Antibody Contacts on a BFN Domain-Containing Protein

The surface that the antibody covers on this BFN domain-containing protein, from an Omnitrophica bacterium, combines largely hydrophobic strands, a short helix and polar loops. All structures are computed, and each change in binding is a model's estimate for that variant's interface, not a measurement.

Target sequence: MIELTLSKILIDENRADQVLVFREKKGTRLLPLVIGLPEAQSIQLRVREVDLPRPMTHDLMTNVIRDLDATIRNVVIDRMDHQTFYAKMNLKKSSGESVSVDARPSDCIAVALRAGVPIFAESKVMKMASVSSEGKGKND

Starting antibody variable domains: VH: QVQLQESGPELVKPGASVKISCKASGYTYTDYDMSWVKQSNGKSLEWIGIIDMDDGDTNYNQKFKGKATLTVDQASSTAYMQLNSLTSEDSAVYYCVRLIYYIFGDSYWGQGTTLTVSS VL: DIVLTQSPSSIYASLGERVTLTCKASQDIYYWLNWFQQKPGKSPKTLIYRTNNLGDGVPSRFSGGGSGQDYSLTISSLEFEDIGIYYCLQNKEFPLTFGGGTRLEIK

In silico complex, binder last:
């Protein structure tokens, strides 16, 4: 598994599709993901540390997990099939039991940023879907 | 309306240098990278390099290292490409191309700058 | 460097015909293949990005496909305005590389 950091959020409200750009934490590859506007806006609110008076969907989701005595451990973008990305949200119950929840990458990311947990991609996903940024931003 | 306006045609002698400009308008230029492309003989396309319009970071095709230097003037939203030690092999049309992180679906091409290197 | 080989080098086709262009990469490029159209006297224009996504304002008669090393561009019903040169480009890794082009003409 390869740890990612969110590099940029590109939002254009006049388009249906928005772009997240992840970077390898220890490497040079970039992973661009196309997501919907509502999910991009949810992620942007968290990145800008905007506190709303009422919980939105992803806040509610983290509250439910906590109130059921579980913790979020990490999220993983674990496969790509016909250019559709799949993800897992990995939880641990107070019993010590591990639970893996199938979810869209956009929802996993929105929740992971709120919980302050790592975001990973499987090596096969990075091989298929990343672009190299080696040498980008360097004038050798 | 997105526009990339390149500088006009250049006629130069071998051994000289030239600086081609690409002025961006109609969009937030820091959200996009700028690539440069050489077209030889009206057909052959070669990628020269790319520059991040926000921080000026670059990546060059190894073939063009030492030949081309890419820069940006953020105050004027203008990208520049300098070509050095010109030879007749550098005679071509040069394009600037706007990109988002190598996603070409939102790309725009300049009108092209014709460079003629003649003794 | 990744080499892209386009075939055929030229196509002569009639109005309304289905036309298919191919682009073969020297290694797997995992769908990072784009198609550009250059009409006579104009700059190139994006037709297809990342294998099968239409560029802005591109007519639906254009479609893309393929995987691995083998990619294609299809024009379902050829129109007079489609005359020009078609290029593929890989952006999986640096340096970005173009195919040699396919010239499309109406007979």
């Amino acid at each position: 598994m390869i740890e990612l950091t969110l590099s940029k959020i590109l939002i254009d409200e006049n388009r249906a599709d928005q772009v997240l750009v992840f970077r390898e934490k220890k490497g040079t590859r970039l992973l661009p993901l196309v997501i919907g506007l509502p999910e991009a806006q949810s992620i942007q609110l968290r990145v800008r540390e905007v506190d709303l008076p009422r919980p939105m969907t992803h806040d509610l989701m983290t509250n439910v997990i906590r109130d059921l005595d579980a913790t979020i451990r990490n999220v993983v973008i674990d496969r790509m099939d016909h250019q559709t990305f799949y993800a897992k949200m990995n939880l641990k119950k107070s019993s010590g039991e591990s639970v893996s929840v199938d979810a869209r990458p956009s929802d996993c990311i929105a929740v992971a940023l709120r919980a302050g947990v790592p975001i990973f991609a499987e090596s096969k996903v990075m091989k298929m879907a990343s672009v190299s940024s080696e040498g980008k931003g360097k004038n050798d | 309306q997105v526009q990339l306006q390149e500088s006009g045609p250049e006629l130069v002698k071998p051994g000289a240098s030239v600086k081609i400009s690409c002025k961006a308008s109609g969009y937030t230029y820091t959200d996009y990278d700028m690539s440069w492309v050489k077209q030889s003989n009206g057909k052959s396309l070669e990628w020269i390099g790319i520059i991040d319009m926000d921080d000026g970071d670059t990546n060059y095709n190894q073939k063009f290292k030492g030949k081309a230097t890419l820069t940006v003037d953020q105050a004027s939203s203008t990208a520049y490409m300098q070509l050095n030690s010109l030879t007749s092999e550098d005679s071509a049309v040069y394009y600037c191309v706007r990109l988002i992180y190598y996603i070409f679906g939102d790309s725009y091409w300049g009108q092209g700058t014709t460079l003629t290197v003649s003794s | 460097d990744i080499v892209l080989t386009q075939s055929p080098s030229s196509i002569y086709a009639s109005l309304g015909e289905r036309v298919t262009l191919t682009c073969k990469a020297s290694q797997d490029i995992y769908y990072w293949l784009n198609w550009f159209q250059q009409k006579p006297g104009k700059s190139p224009k994006t037709l297809i990005y990342r294998t099968n996504n239409l560029g802005d304002g591109v007519p639906s008669r254009f479609s893309g496909g393929g995987s691995g090393q083998d990619y294609s561009l299809t024009i379902s019903s050829l129109e007079f305005e489609d005359i020009g040169i078609y290029y593929c480009l890989q952006n999986k890794e640096f340096p970005l590389t173009f195919g040699g082009g396919t010239r499309l003409e109406i007979k």

Numbering is sequential along each chain. Antibody residues are marked heavy or light, and unmarked residues belong to the target. Each variant is built on and compared with the current lead, initially the starting antibody.

1. Heavy F104P/G105R alters two CDR-H3 residues that make no lasting contact with the target. The pair is predicted to be helpful and becomes the current lead. Heavy R105 forms a salt bridge and a backbone hydrogen bond with D17, and lies against R15 despite their like charges. This added reach is a likely benefit, although heavy P104, which stays off the target, may help by stiffening the loop.

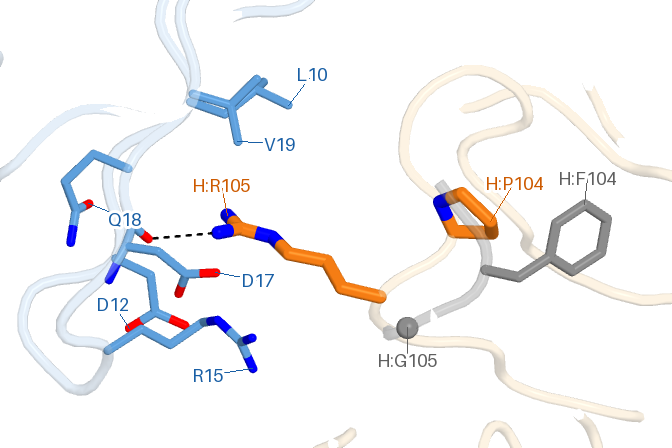
Heavy F104P/G105R near target R15 and D17, with old side chains gray, new ones orange and target residues blue. Each close-up shows one of several predicted models, with close polar atoms joined by dashes; only those that persist from model to model count as bonds in the text.

2. Heavy D33E/I100L lengthens a CDR-H1 acid that pairs with K136 but sits near the like-charged E134, and reshapes a CDR-H3 residue now out of contact. This variant is also predicted to be helpful, and is carried forward. Heavy E33 pairs with K8 instead, while heavy L100 meets L10. Relieved repulsion and added hydrophobic contact may both contribute.

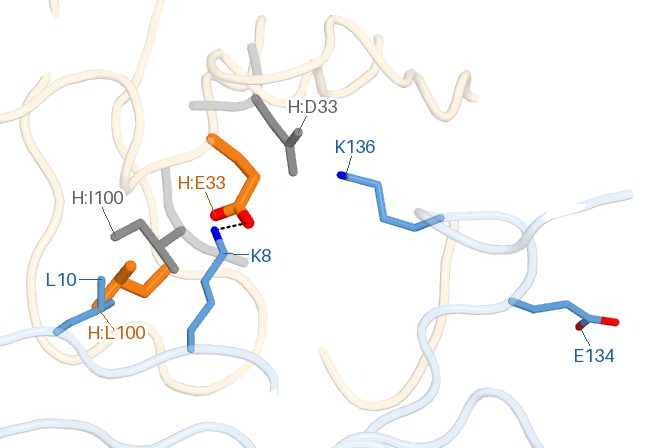
Heavy D33E/I100L with target K8, L10, E134 and K136.

3. Light Y30Q/N53R/D56W/N91L replaces a tyrosine resting on K127 and M128, a hydrogen-bond partner of Q83, and residues that graze R15 and V131, respectively. The set is predicted to be very harmful. Light W56 reaches R15, but light Q30 only skims the helix and the position 53 hydrogen bond disappears. Glutamine probably covers the helix less well than a flat ring.

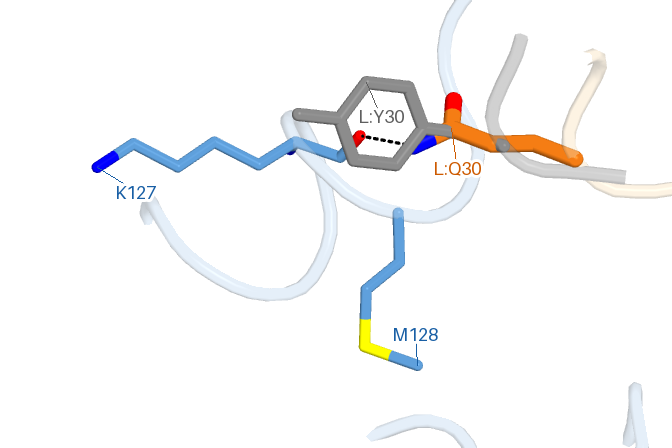
Light Y30Q beside target K127 and M128.

4. Heavy Y102W/R105N with light Y30L/F94Y changes the residues facing, in order, the L10, V21, L30 and P32 patch, the R15 and D17 loop, the helix, and S133 and K136. Together they are predicted to be severely harmful. The antibody cannot be placed reliably on the target, so there are no contacts from which to assign blame.

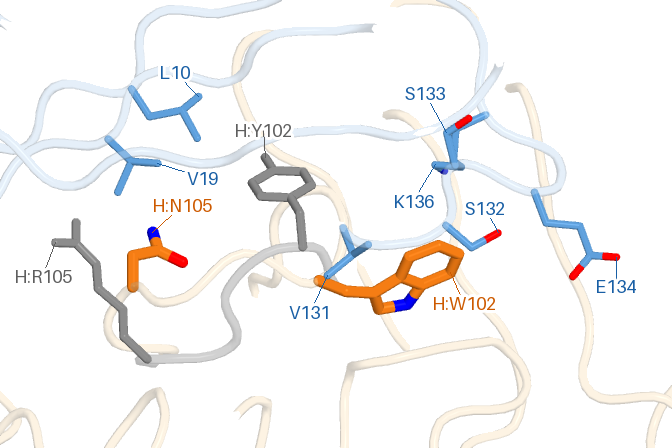
Heavy Y102W/R105N with target L10, V19 and V131.

5. Heavy D57E with light F94L modifies a CDR-H2 acid that brushes G135 to K138 and a CDR-L3 ring lying against S133 and K136. The exchange is predicted to be harmless, with no clear gain, and the current lead stays. Heavy E57 is out of contact, while light L94 still meets S133, suggesting that this position does not need a ring.

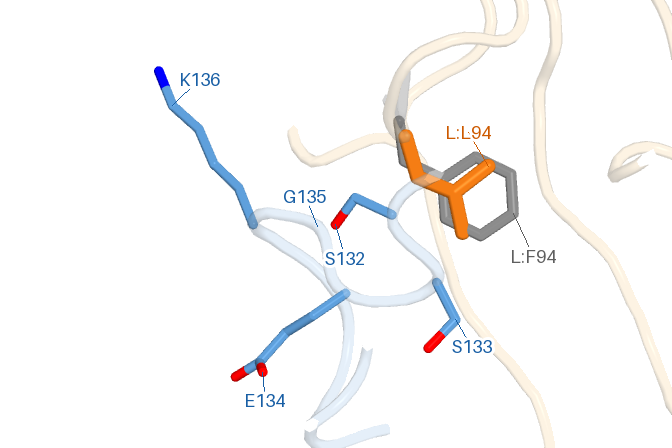
Light F94L beside target S133 and K136.

6. Heavy L99K/Y101I alters a CDR-H3 leucine with no target partner and a tyrosine touching L30. The combination is predicted to be strongly harmful. Neither new residue engages the target, and heavy L100 and I103 lose L10 and P32, respectively. Removing the ring or introducing a charge may unsettle the loop.

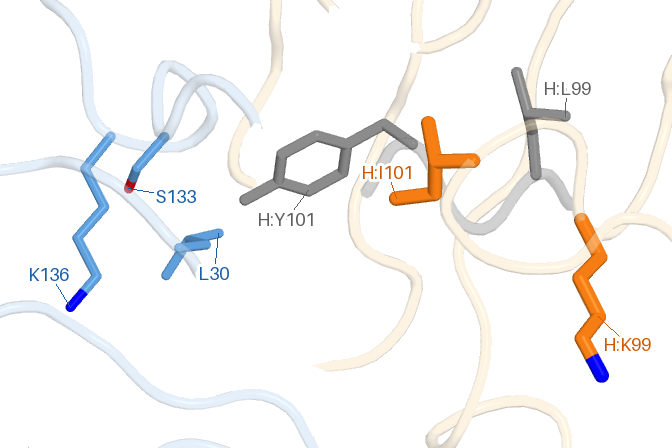
Heavy L99K/Y101I with target L30, S133 and K136.

7. Heavy Y101R with light E93Q replaces the same tyrosine on L30 and neutralizes an acid at the edge of S132. This is predicted to be harmful. Heavy R101 hydrogen-bonds to the S132 backbone, and light Q93 remains peripheral. The new bond apparently fails to repay the hydrophobic contacts lost at L30, L10 and P32.

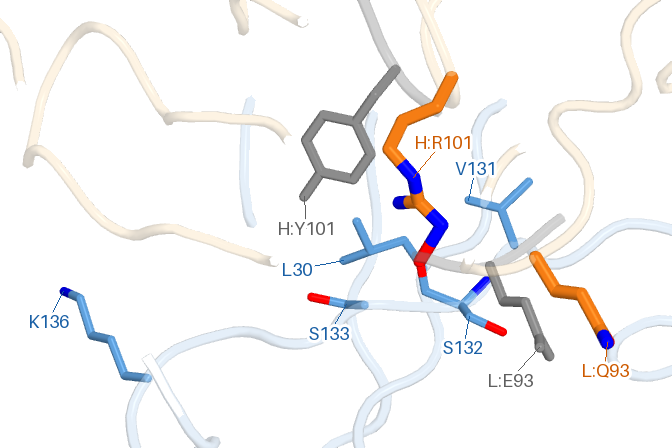
Heavy Y101R and light E93Q near target L30 and S132.

8. Heavy D57G/Y102F with light N52Q/F94Y changes the acid near G135 to K138, the tyrosine on the strand patch, a hydrogen-bond partner of Q83, and the ring on S133 and K136. The variant is predicted to be markedly harmful. Heavy F102 keeps most of the patch and light Y94 spreads along S132 to G135, but light Q52, W32 and K92 lose hydrogen bonds to Q83 and the S130 and S132 backbone, respectively. Those polar losses may outweigh the extra coverage.

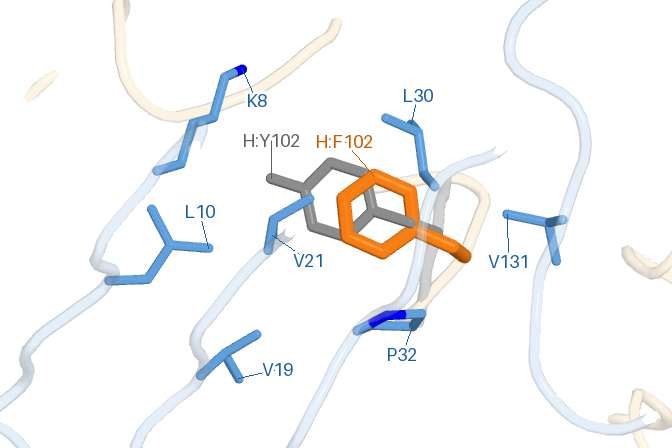
Heavy Y102F among target L10, V21, L30, P32 and V131.

9. Light R50G/N53D replaces two CDR-L2 residues that hydrogen-bond to Q83, with the arginine also bonding to the M128 backbone. The pair is predicted to be very harmful. Neither replacement retains these bonds. Glycine has no side chain to offer and aspartate's cannot donate a hydrogen bond, so the hold on Q83 probably slackens.

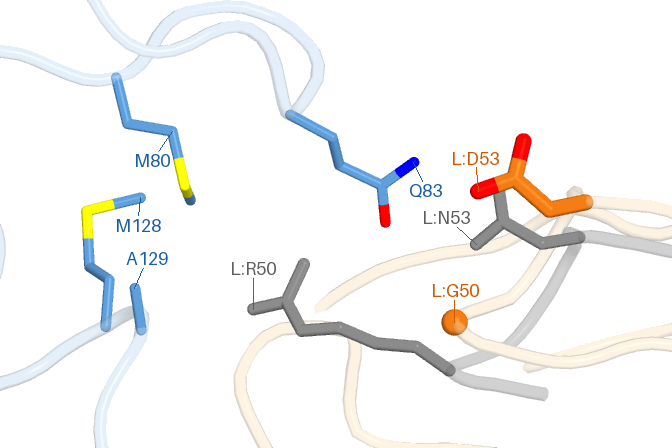
Light R50G/N53D near target Q83 and M128.

10. Heavy I103P/R105A with light W32Y/F94P alters the contact with V19 and P32, the arginine at R15 and D17, a tryptophan spanning P32, A129 and V131, and the ring on S133 and K136. The outcome is predicted to be severely harmful. Heavy P103 keeps only P32, heavy A105 loses contact, light Y32 retreats to A129 and light P94 shifts to S132. The smaller side chains probably leave too much surface uncovered.

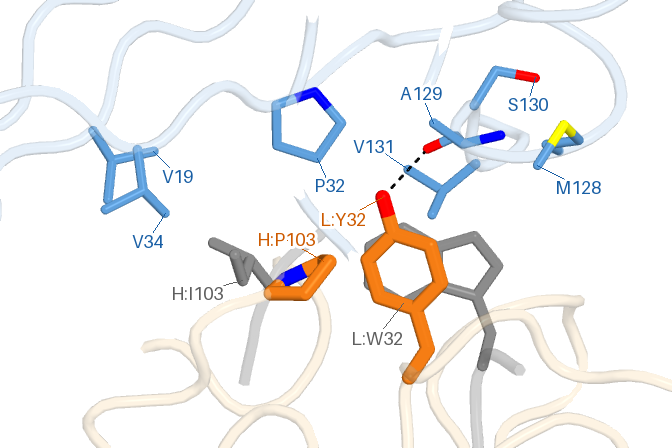
Light W32Y and heavy I103P with target V19, P32, A129 and V131.

11. Heavy E33Q with light N53K changes the salt-bridge partner of K8 and a hydrogen-bond partner of Q83. This variant is predicted to be harmful. Both interactions vanish, as do the contacts of heavy L100 with L10 and heavy Y101 with L30. A looser heavy-chain fit on the strands may be responsible, although neither substitution is isolated.

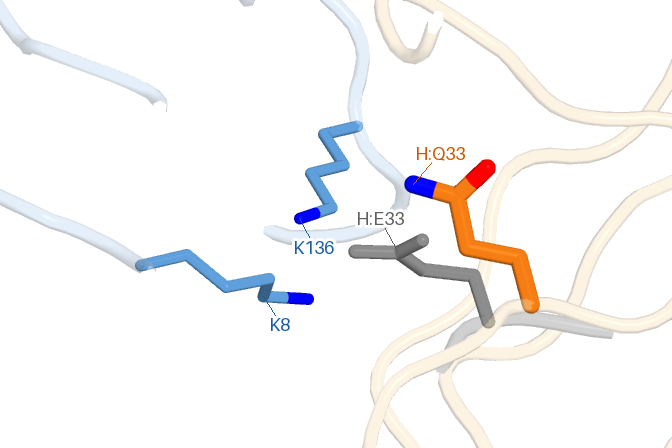
Heavy E33Q with target K8 and K136.

12. Heavy Y32E/N59D with light N91M/F94L changes residues that touch L10, hydrogen-bond to the E134 backbone, graze V131, and meet S133 and K136, respectively. The set is predicted to be strongly harmful. Heavy E32 leaves L10, heavy D59 loses the hydrogen bond, and both new light residues make only faint contact. Acids plausibly suit neither a leucine surface nor the neighborhood of E134.

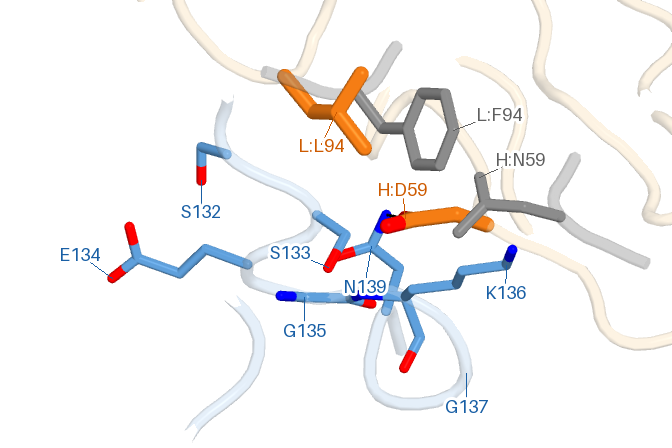
Heavy N59D and light F94L along target S132 to K136.

13. Heavy I103D with light T51L/N53K/F94L replaces the isoleucine on V19 and P32, a threonine out of contact, a partner of Q83, and the ring on S133 and K136. The combination is predicted to be helpful and becomes the current lead. Heavy D103 keeps V19, while the new light residues touch the target only faintly. Heavy Y101 and Y102 gain hydrogen bonds to the S132 backbone and K8, and light Y31 meets A129, but heavy E33 loses its salt bridge. The substituted residues' own contacts do not explain the gain.

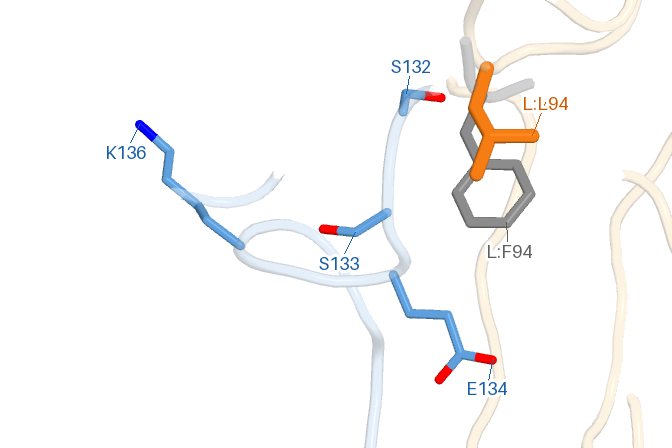
Light F94L beside target S132 and S133.

14. Heavy Y101W/Y102W/D103Y with light Y30F changes the tyrosines bonded to S132 and K8, the acid on V19, and the ring on K127 and M128. This set is predicted to be helpful and is carried forward. Heavy W101 covers V131 to S133, heavy W102 spans K8, V21, L30 and P32, and heavy Y103 and light F30 retain the earlier contacts. Light L94 also gains S133 and a backbone hydrogen bond with S132. Broader aromatic coverage probably outweighs the lost tyrosine bonds. Heavy Y102W also appears in variant 4, so it is evidently tolerable in some settings.

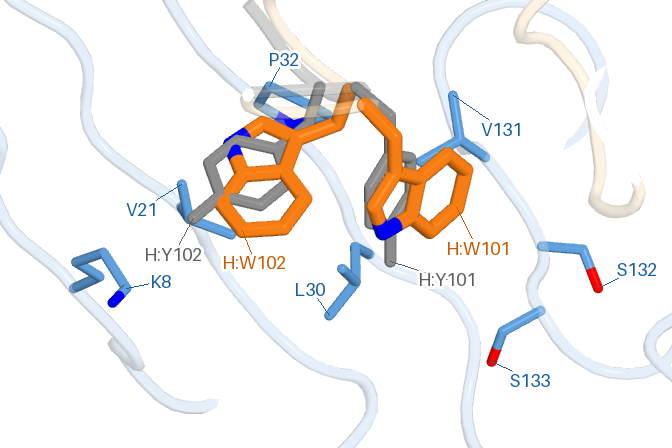
Heavy Y101W/Y102W with target K8, V21, L30, P32 and V131 to S133.

15. Light Y31I/E93D shortens a CDR-L1 residue touching M80, Q83 and A129 and a CDR-L3 residue lying against S132. The pair is predicted to be very harmful. Light I31 retains only Q83, light D93 merely brushes S132, and light F30 loses K127. Isoleucine seems unable to bridge strand and helix as the ring does.

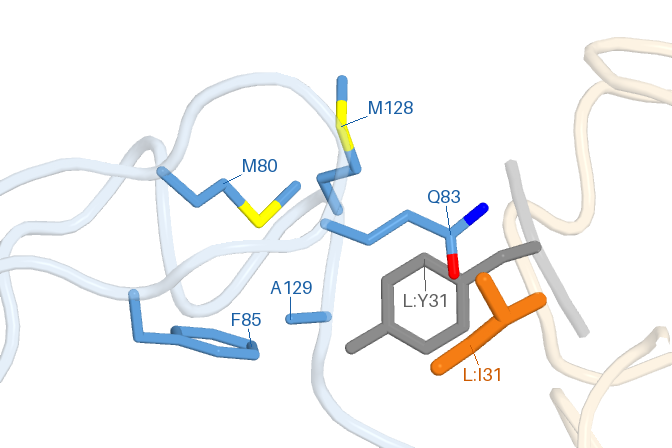
Light Y31I among target M80, Q83 and A129.

16. Heavy R105G with light L94I removes the side chain lying along R15 and reshapes the leucine engaging S132 and S133. This is predicted to be harmful. Heavy G105 loses contact, and light I94 gives up both S133 and the S132 backbone bond. Lost reach may be the cause, or isoleucine's branching close to the backbone may hinder pairing.

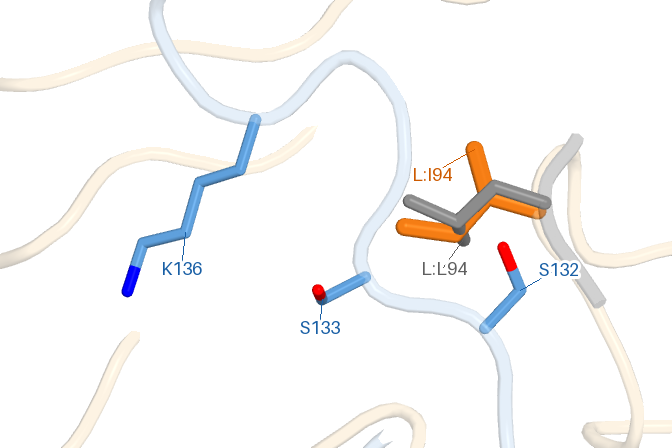
Light L94I beside target S132 and S133.

17. Heavy D31Y/W101L/W102F/R105S enlarges a residue grazing K8 and shrinks those on V131 to S133, the strand patch and R15. The variant is predicted to be markedly harmful. Heavy Y31 gains K8 and L10, but heavy F102 loses K8, heavy L101 and S105 make only slight contact, and light L94 loses its backbone bond. The CDR-H1 gains apparently cannot offset a smaller CDR-H3 surface.

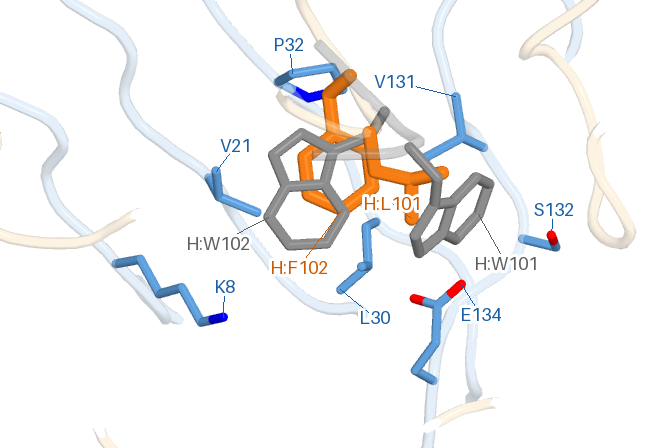
Heavy W101L/W102F with target K8, V21, L30, P32, V131 and S132.

Variant 14 is the best overall, with a confidently modelled interface and predicted binding far better than at the start. It carries heavy D33E/I100L/Y101W/Y102W/I103Y/F104P/G105R and light Y30F/T51L/N53K/F94L.

Final antibody variable domains: VH: QVQLQESGPELVKPGASVKISCKASGYTYTDYEMSWVKQSNGKSLEWIGIIDMDDGDTNYNQKFKGKATLTVDQASSTAYMQLNSLTSEDSAVYYCVRLLWWYPRDSYWGQGTTLTVSS VL: DIVLTQSPSSIYASLGERVTLTCKASQDIFYWLNWFQQKPGKSPKTLIYRLNKLGDGVPSRFSGGGSGQDYSLTISSLEFEDIGIYYCLQNKELPLTFGGGTRLEIK

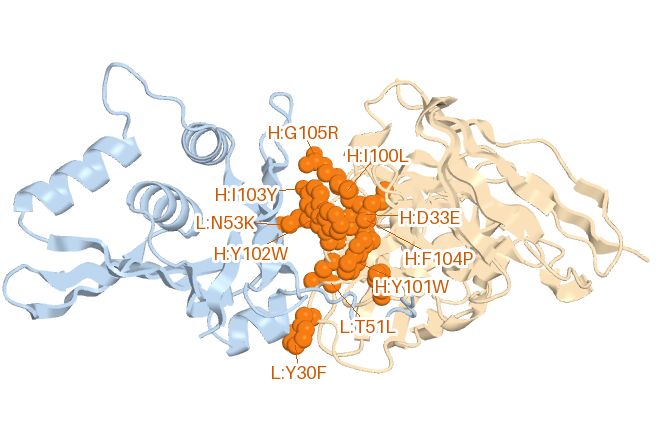
The final complex, with the target pale blue, the antibody pale orange and side chains that differ from the start as orange spheres.

Because substitutions are always tested in groups, preferences at single positions remain inferences. The predictions favor large aromatics at heavy 101 to 103, covering V131 to S133 and the strand patch of V19, V21, L30 and P32. They also favor rings at light 30 to 32, with tyrosine at 31 and tryptophan at 32, against the helix, M80 and P32.

Around this core, the favored polar partners are light R50 for Q83, light K92 for the backbone of K127, S130 and S132, and heavy D106 and light D56 for R15. Light 94 suits leucine, whose backbone pairs with S132. Arginine is favored at heavy 105 despite the neighboring R15, since every variant replacing it is predicted to be harmful. The changes to avoid are trading the central rings for smaller or nonaromatic side chains, shortening light R50 or heavy R105, and adding acids at heavy 32 and 59.